Mutating a minibinder against a tryptophan repeat gene family protein

Target, a tryptophan repeat gene family protein or one domain of it: MEMNKLIELGKWSEISIIENLSEEFMDKYQYQLDWGYICQAQNLSENFMRSHENKMVWNFISKYQNLTESFINDYQNKLNWDLISMYQNLSKINIEKFKHKLNWKLISQYQNMSESFKNKYENKINWKLFEKFNKNKK

Starting binder: MKKLDFPFEKLATGDFTEEELDELLEILKELGATSIEELEEVFRENGVPEHEPIVPVVKYLQRR

In silico complex, binder last:
Amino acid sequence: MEMNKLIELGKWSEISIIENLSEEFMDKYQYQLDWGYICQAQNLSENFMRSHENKMVWNFISKYQNLTESFINDYQNKLNWDLISMYQNLSKINIEKFKHKLNWKLISQYQNMSESFKNKYENKINWKLFEKFNKNKK
Amino acid sequence: MKKLDFPFEKLATGDFTEEELDELLEILKELGATSIEELEEVFRENGVPEHEPIVPVVKYLQRR
Repeated sequence: MEMNKLIELGKWSEISIIENLSEEFMDKYQYQLDWGYICQAQNLSENFMRSHENKMVWNFISKYQNLTESFINDYQNKLNWDLISMYQNLSKINIEKFKHKLNWKLISQYQNMSESFKNKYENKINWKLFEKFNKNKK
Repeated sequence: MKKLDFPFEKLATGDFTEEELDELLEILKELGATSIEELEEVFRENGVPEHEPIVPVVKYLQRR
């Protein structure tokens, strides 16, 4: 079904899942779109997330969006640190700055950790959970 | 309402195969679930969060 027909019929949940919506489109229709689906299904820029912060479903932002350290720092009290620990690329953030907010049990279970990372944080890593959940290393 | 024998939790984690998605789509067709609202109802009745599982299913349909 064409986009113009979906808009005419008011199929906003379907529209919200359509891959690669432009940020101009999402801004224009922000009051009709389903922001749970948007935050999960669309790639959102940092500037767009900042300008629409009251529309963000912060658990989905924490899980599904690629976040910079600057953004994580600015929104650290809105973001879900368990989901950051599970799903974000930790090589791109300053671990020492956030080590008390990170959930090291979840890092040990979910993250693909380099040998240098494992050596540096040997005393933070839960090695029992790491061995249990890292079948691909065996 | 019928309890479906399908591993819905795999949809939320992305640990599904195309064969599993095809099986799910046939089950949904038999139930007459053809809209997002109907899919949300089926998932709710089976104890699955509506938002996260819906997106992989809809994206699979869009590719087909």

All structures and outcomes here were computed, and no affinity was measured.

The first variant combined H51K and V55M. The binder's H51, in a loop, hydrogen-bonded to target D34 and touched G36, Y37 and F60, while V55, in helix 4, rested against target I17, Y37 and Q40. Once both mutations were introduced, the predicted interaction weakened. The variant could not be placed reliably on the target. Methionine may have been too long for a snug site, but the two effects could not be separated.

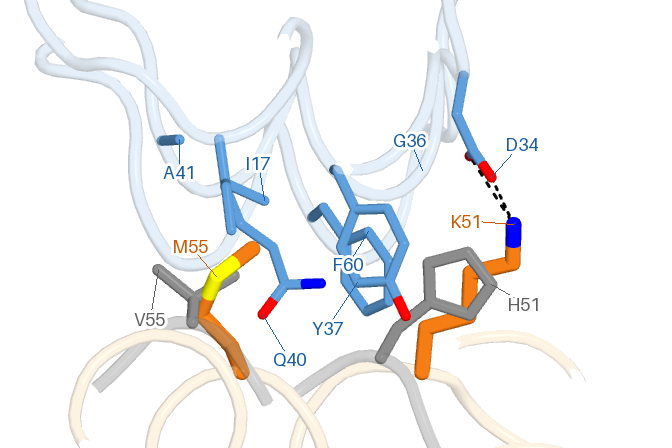
H51K and V55M near target I17, D34 and Y37, with old side chains in gray, new ones in orange and target residues in blue. Dashes in these pictures mark polar contacts in a single prediction; the description keeps to bonds found in a majority of the models.

K59I changed a helix 4 lysine that lay against target I17. With it in place, the target was predicted to be engaged better than by the starting design. The isoleucine only grazed target I17 and E19, but the binder's R63 gained a salt bridge to E19, so the benefit may have been indirect. This variant became the current lead.

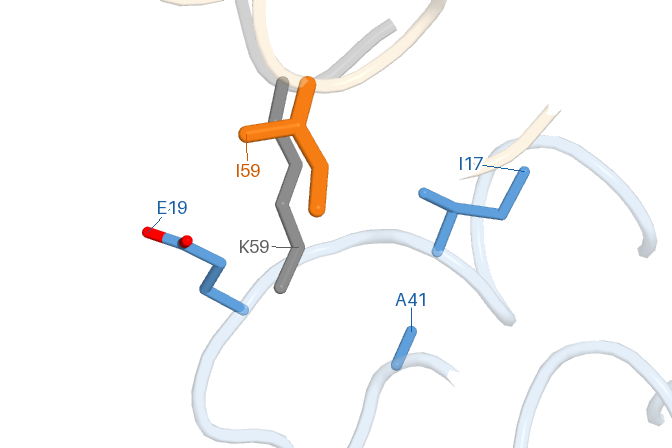
K59I beside target I17, E19 and A41.

E52V replaced a helix 4 glutamate that touched target F60 and Y64, formed a salt bridge with K63 and hydrogen-bonded to Y64. The calculation marked it as probably a much worse binder, and no dependable arrangement of the complex emerged. Valine is short and nonpolar, so losing the charge pair and hydrogen bond was the likely cause.

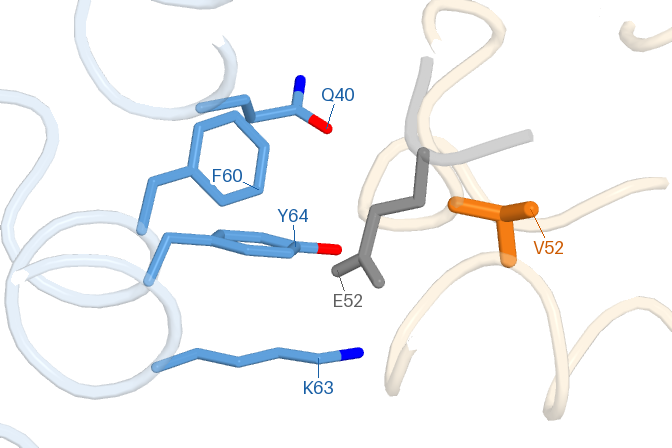
E52V with target Q40, F60, K63 and Y64.

The next variant paired I54L with the reversion I59K, both in helix 4. The binder's I54 leaned on target Y37, and I59 brushed I17 and E19. This binder was predicted to underperform the current lead by a wide margin. Its position on the target was uncertain, and either mutation could have been responsible.

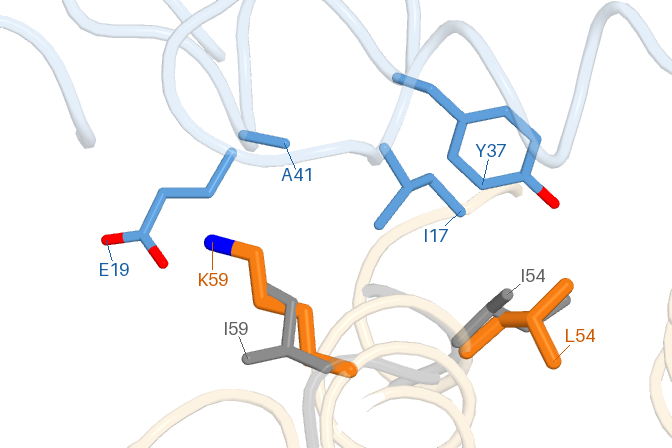
I54L and I59K near target I17, E19 and Y37.

I54L was then tested alone, again altering the side chain against target Y37. In silico, it looked like a major downgrade, with no trustworthy binding geometry. Leucine has the same size as isoleucine but branches farther from the backbone, which suggested that shape mattered here, either at the interface or within the binder's fold.

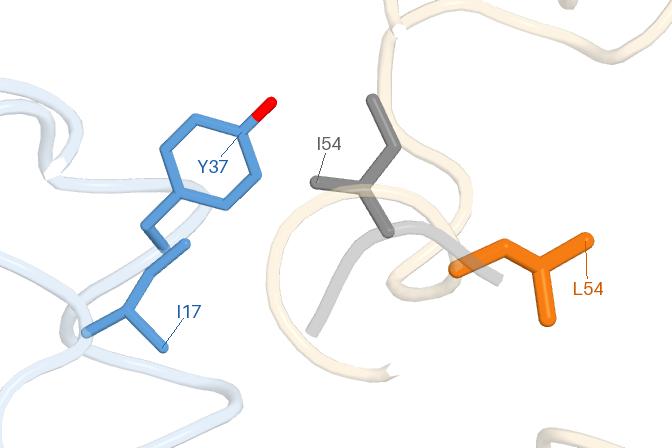
I54L beside target I17 and Y37.

H51F changed the loop histidine, which in the current lead touched only target Y37. With phenylalanine introduced, the modelled interaction weakened, and the binder found no well-defined placement. A purely nonpolar ring may have been poorly suited to a position within reach of the target's acidic D34.

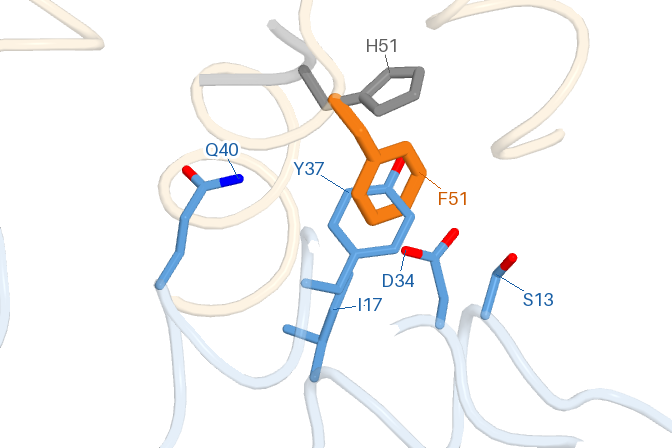
H51F near target D34, Y37 and Q40.

T13S, in helix 1, came together with I59K. The binder's T13 hydrogen-bonded through its backbone to target K63, and I59 lightly touched I17 and E19. The target was predicted to be engaged about as well as by the current lead, which was kept. Serine preserved the backbone bond. The restored lysine bonded to the backbone of target A41, while the bridge from binder R63 to target E19 disappeared, so gain and loss may have cancelled.

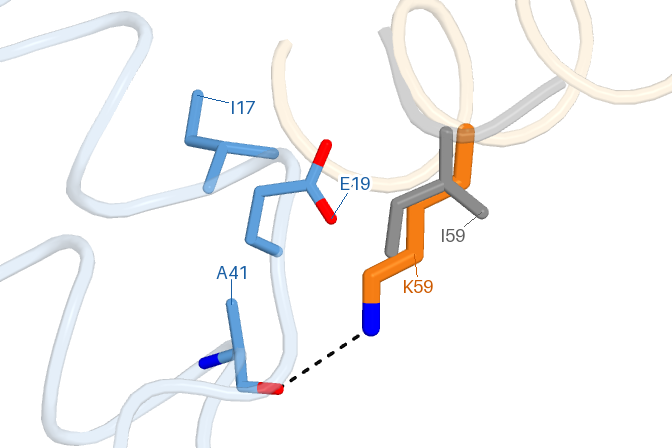
I59K beside target I17, E19 and A41.

R63K altered the helix 4 arginine that formed that salt bridge with target E19. The computed verdict was probably a much poorer binder, and the complex could not be modelled with confidence. Lysine keeps the positive charge, so arginine's longer reach and broad, hydrogen-bonding guanidinium group were plausibly what counted.

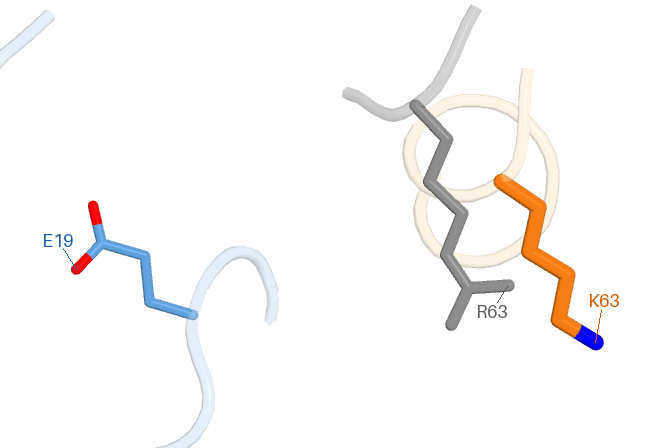
R63K beside target E19.

Another variant combined E18D and E52V. The binder's E18, in helix 2, had no lasting target contact, whereas E52 engaged target F60, K63 and Y64. This binder was expected to fall far short of the current lead, and its placement was unresolved. E52V had done as badly alone, so little could be learned about E18D.

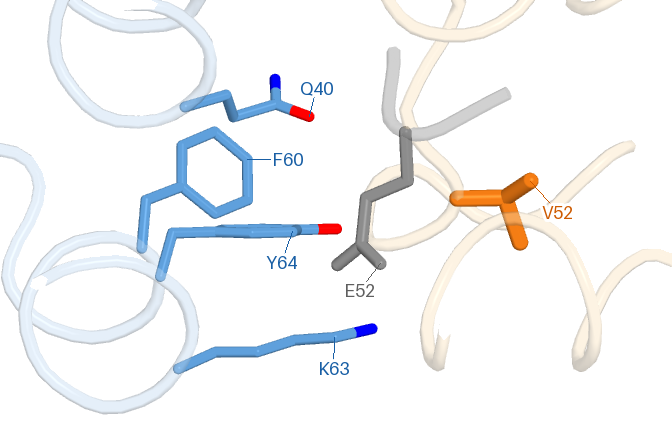
E52V with target Q40, F60, K63 and Y64.

I36V removed a methyl group from a helix 3 residue that sat against target S13 and E14. Checked in silico, it looked like a downgrade. Valine kept those neighbors and also touched target Y37, so the contacts did not explain the decline.

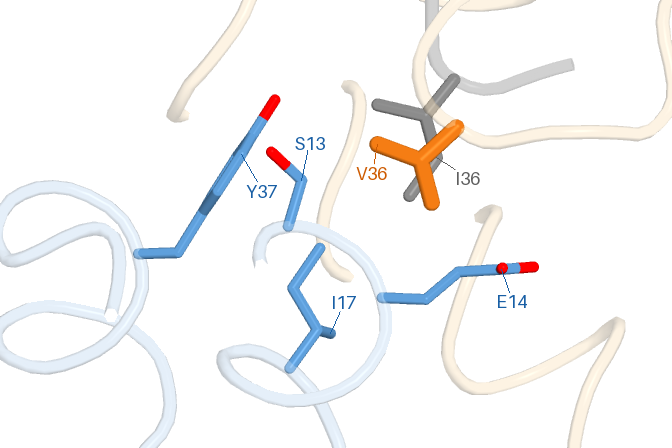
I36V among target S13, E14, I17 and Y37.

I36V was next joined by E52V, changing both the binder's contact with target S13 and E14 and its contact with F60, K63 and Y64. Once the pair was introduced, the predicted interaction weakened sharply, leaving no credible bound structure. Loss of the glutamate's polar bonds was again the likeliest main cause.

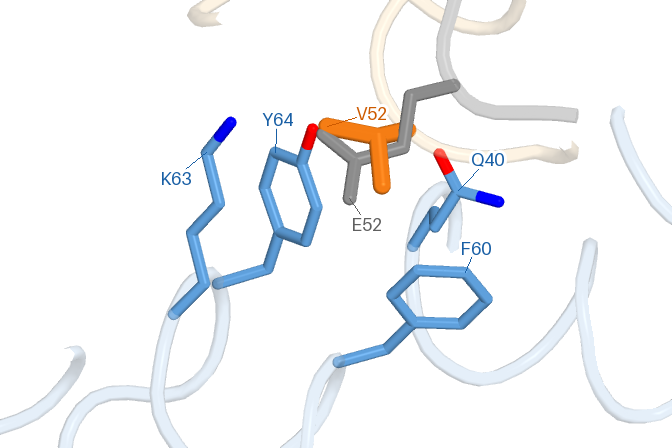
E52V near target Q40, F60, K63 and Y64.

F8K was then combined with I36V. The binder's F8, in helix 1, made no persistent contact with the target, and I36 lay against target S13 and E14. With both in place, the modelled engagement was better than the current lead's, and both were carried forward. The valine now touched target S13, E14, I17 and Y37, while the lysine made no stable contact. Because I36V alone had fared worse, F8K evidently made the difference in this pairing, perhaps by shifting how the binder's helices sat together.

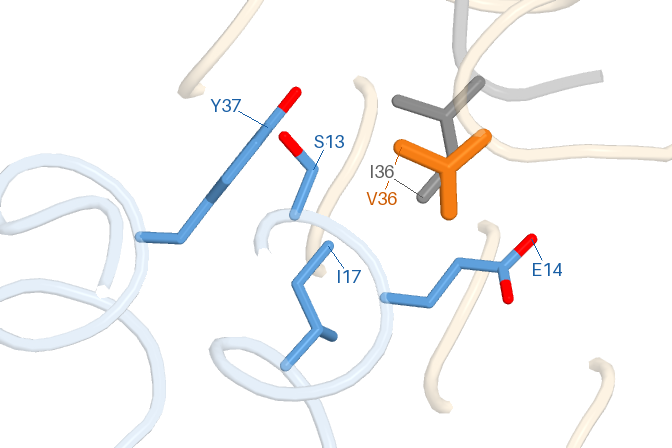
I36V among target S13, E14, I17 and Y37.

E40D shortened a helix 3 glutamate that hydrogen-bonded to target Y37. The prediction was for a much worse binder. Aspartate made only glancing contact with the tyrosine, and the hydrogen bond was gone. The charge was unchanged, but a side chain one carbon shorter apparently could not reach the hydroxyl group.

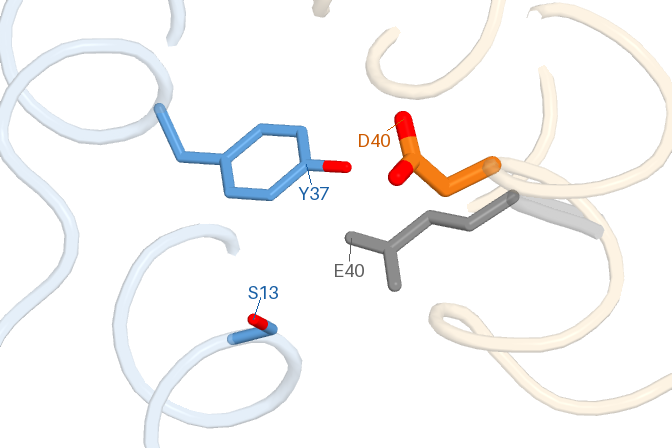
E40D near target S13 and Y37.

D5K reversed the charge of a binder loop residue with no regular target contact. This binder was predicted to roughly match the current lead and was not adopted. The lysine also stayed clear of the target, which probably explained the indifference. A close approach between binder E37 and target E14, both negative, vanished without evident benefit.

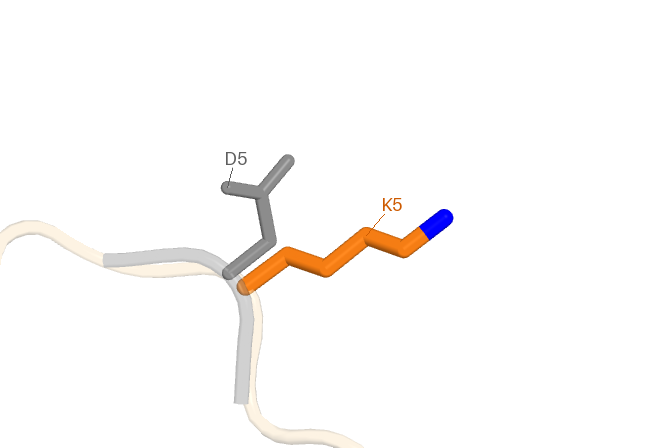
D5K, with no target residue close enough to be drawn.

E37R changed that same helix 3 glutamate, which lay near the like charge of target E14. In silico, it looked like a step down. Arginine formed no salt bridge or other lasting contact, and the binder's H51 lost its packing against target D34. Reversing an apparently repulsive charge had not created an attraction, and may have disturbed the fit elsewhere.

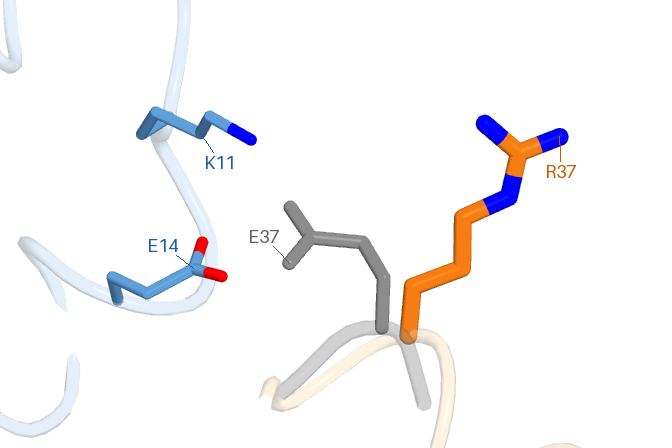
E37R near target K11 and E14.

I54L returned alongside V55A. The binder's I54 rested on target Y37, and V55 nestled among I17, Y37, Q40 and A41. With these mutations, the computed interaction became far weaker, and no reliable complex was obtained. Alanine would be expected to leave a gap, but I54L alone had been very damaging in an earlier lead, so the cost of V55A remained unknown.

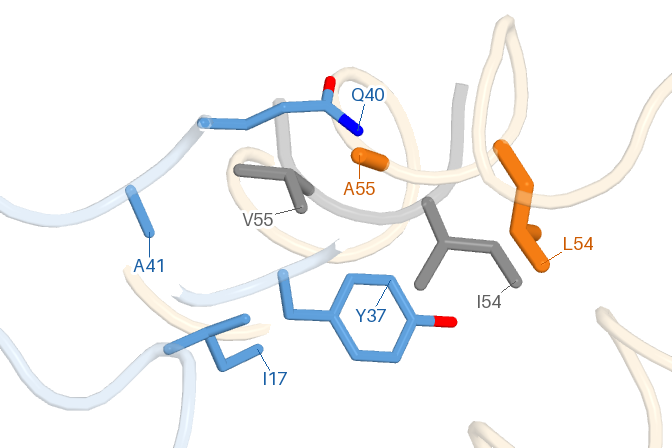
I54L and V55A near target I17, Y37, Q40 and A41.

H51K was tested by itself. In the current lead, the binder's histidine hydrogen-bonded to target D34 and touched D34, G36, Y37 and F60. With lysine in place, the target was predicted to be engaged far better, and this variant became the current lead. The lysine formed a salt bridge with D34 and lay against Y37, a pairing that plausibly suited its charged tip and long nonpolar stem. Elsewhere, binder V36 gained a backbone hydrogen bond to target E14, binder Q62 bonded to the backbone of target I17, and binder E52 packed against target Q40, although binder I54 left target Y37. The result cast suspicion on V55M in the first variant, though the background had since changed.

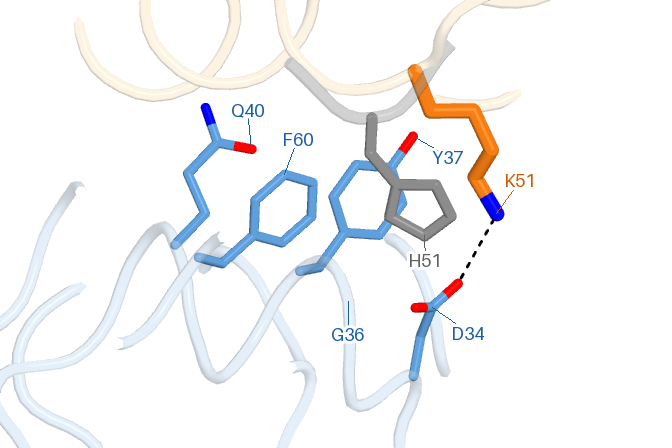
H51K with target D34, G36, Y37 and F60.

S35T was paired with E52V. The binder's S35, in a loop, skimmed target E14, while E52 touched target Q40, F60 and Y64, hydrogen-bonded to Q40 through its backbone and to Y64, and bridged to K63. The calculation indicated a probably worse binder. Threonine had no consistent contact, and valine retained only F60. Binder T13 and D15 picked up bonds to target K63, and D15 also to Y87, but binder V36 lost target S13, I17 and its backbone bond to E14. The new bonds apparently did not compensate, though the effect of S35T was not isolated.

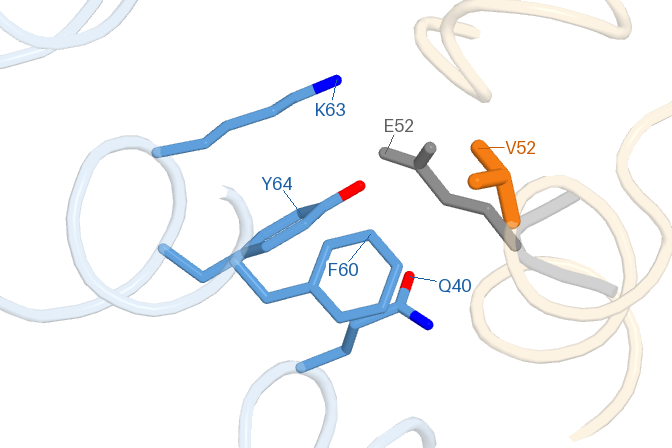
E52V with target Q40, F60, K63 and Y64.

The best design overall carried F8K, I36V, H51K and K59I. It had a confidently modelled interface and was predicted to bind far better than the starting design.

Final binder: MKKLDFPKEKLATGDFTEEELDELLEILKELGATSVEELEEVFRENGVPEKEPIVPVVIYLQRR

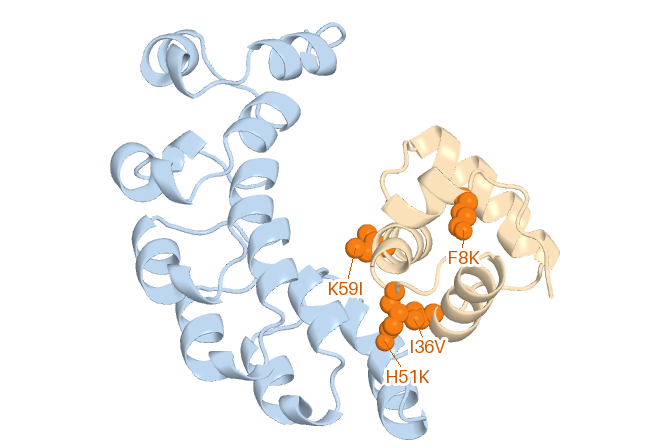
The final complex, with the target in pale blue, the binder in pale orange and the side chains that differ from the start as orange spheres.

The predictions favor a binder that covers the target's I17 and Y37 with compact nonpolar side chains and surrounds them with polar partners of the right length. Valines at binder positions 36, 55 and 58 supplied that packing, although valine at 36 was favored only alongside lysine at 8. Around this patch, the predictions favor lysine at binder position 51 for target D34, glutamate at 52 for target K63 and Y64, glutamate at 40 for the hydroxyl of target Y37, and arginine at 63 for target E19, with isoleucine at 59 nearby. They disfavor nonpolar replacements such as H51F and E52V, the charge reversal E37R, and, less certainly, resizing binder V55. They also argue against assuming that a conservative mutation is safe, since E40D, I54L and R63K each brought a large predicted loss.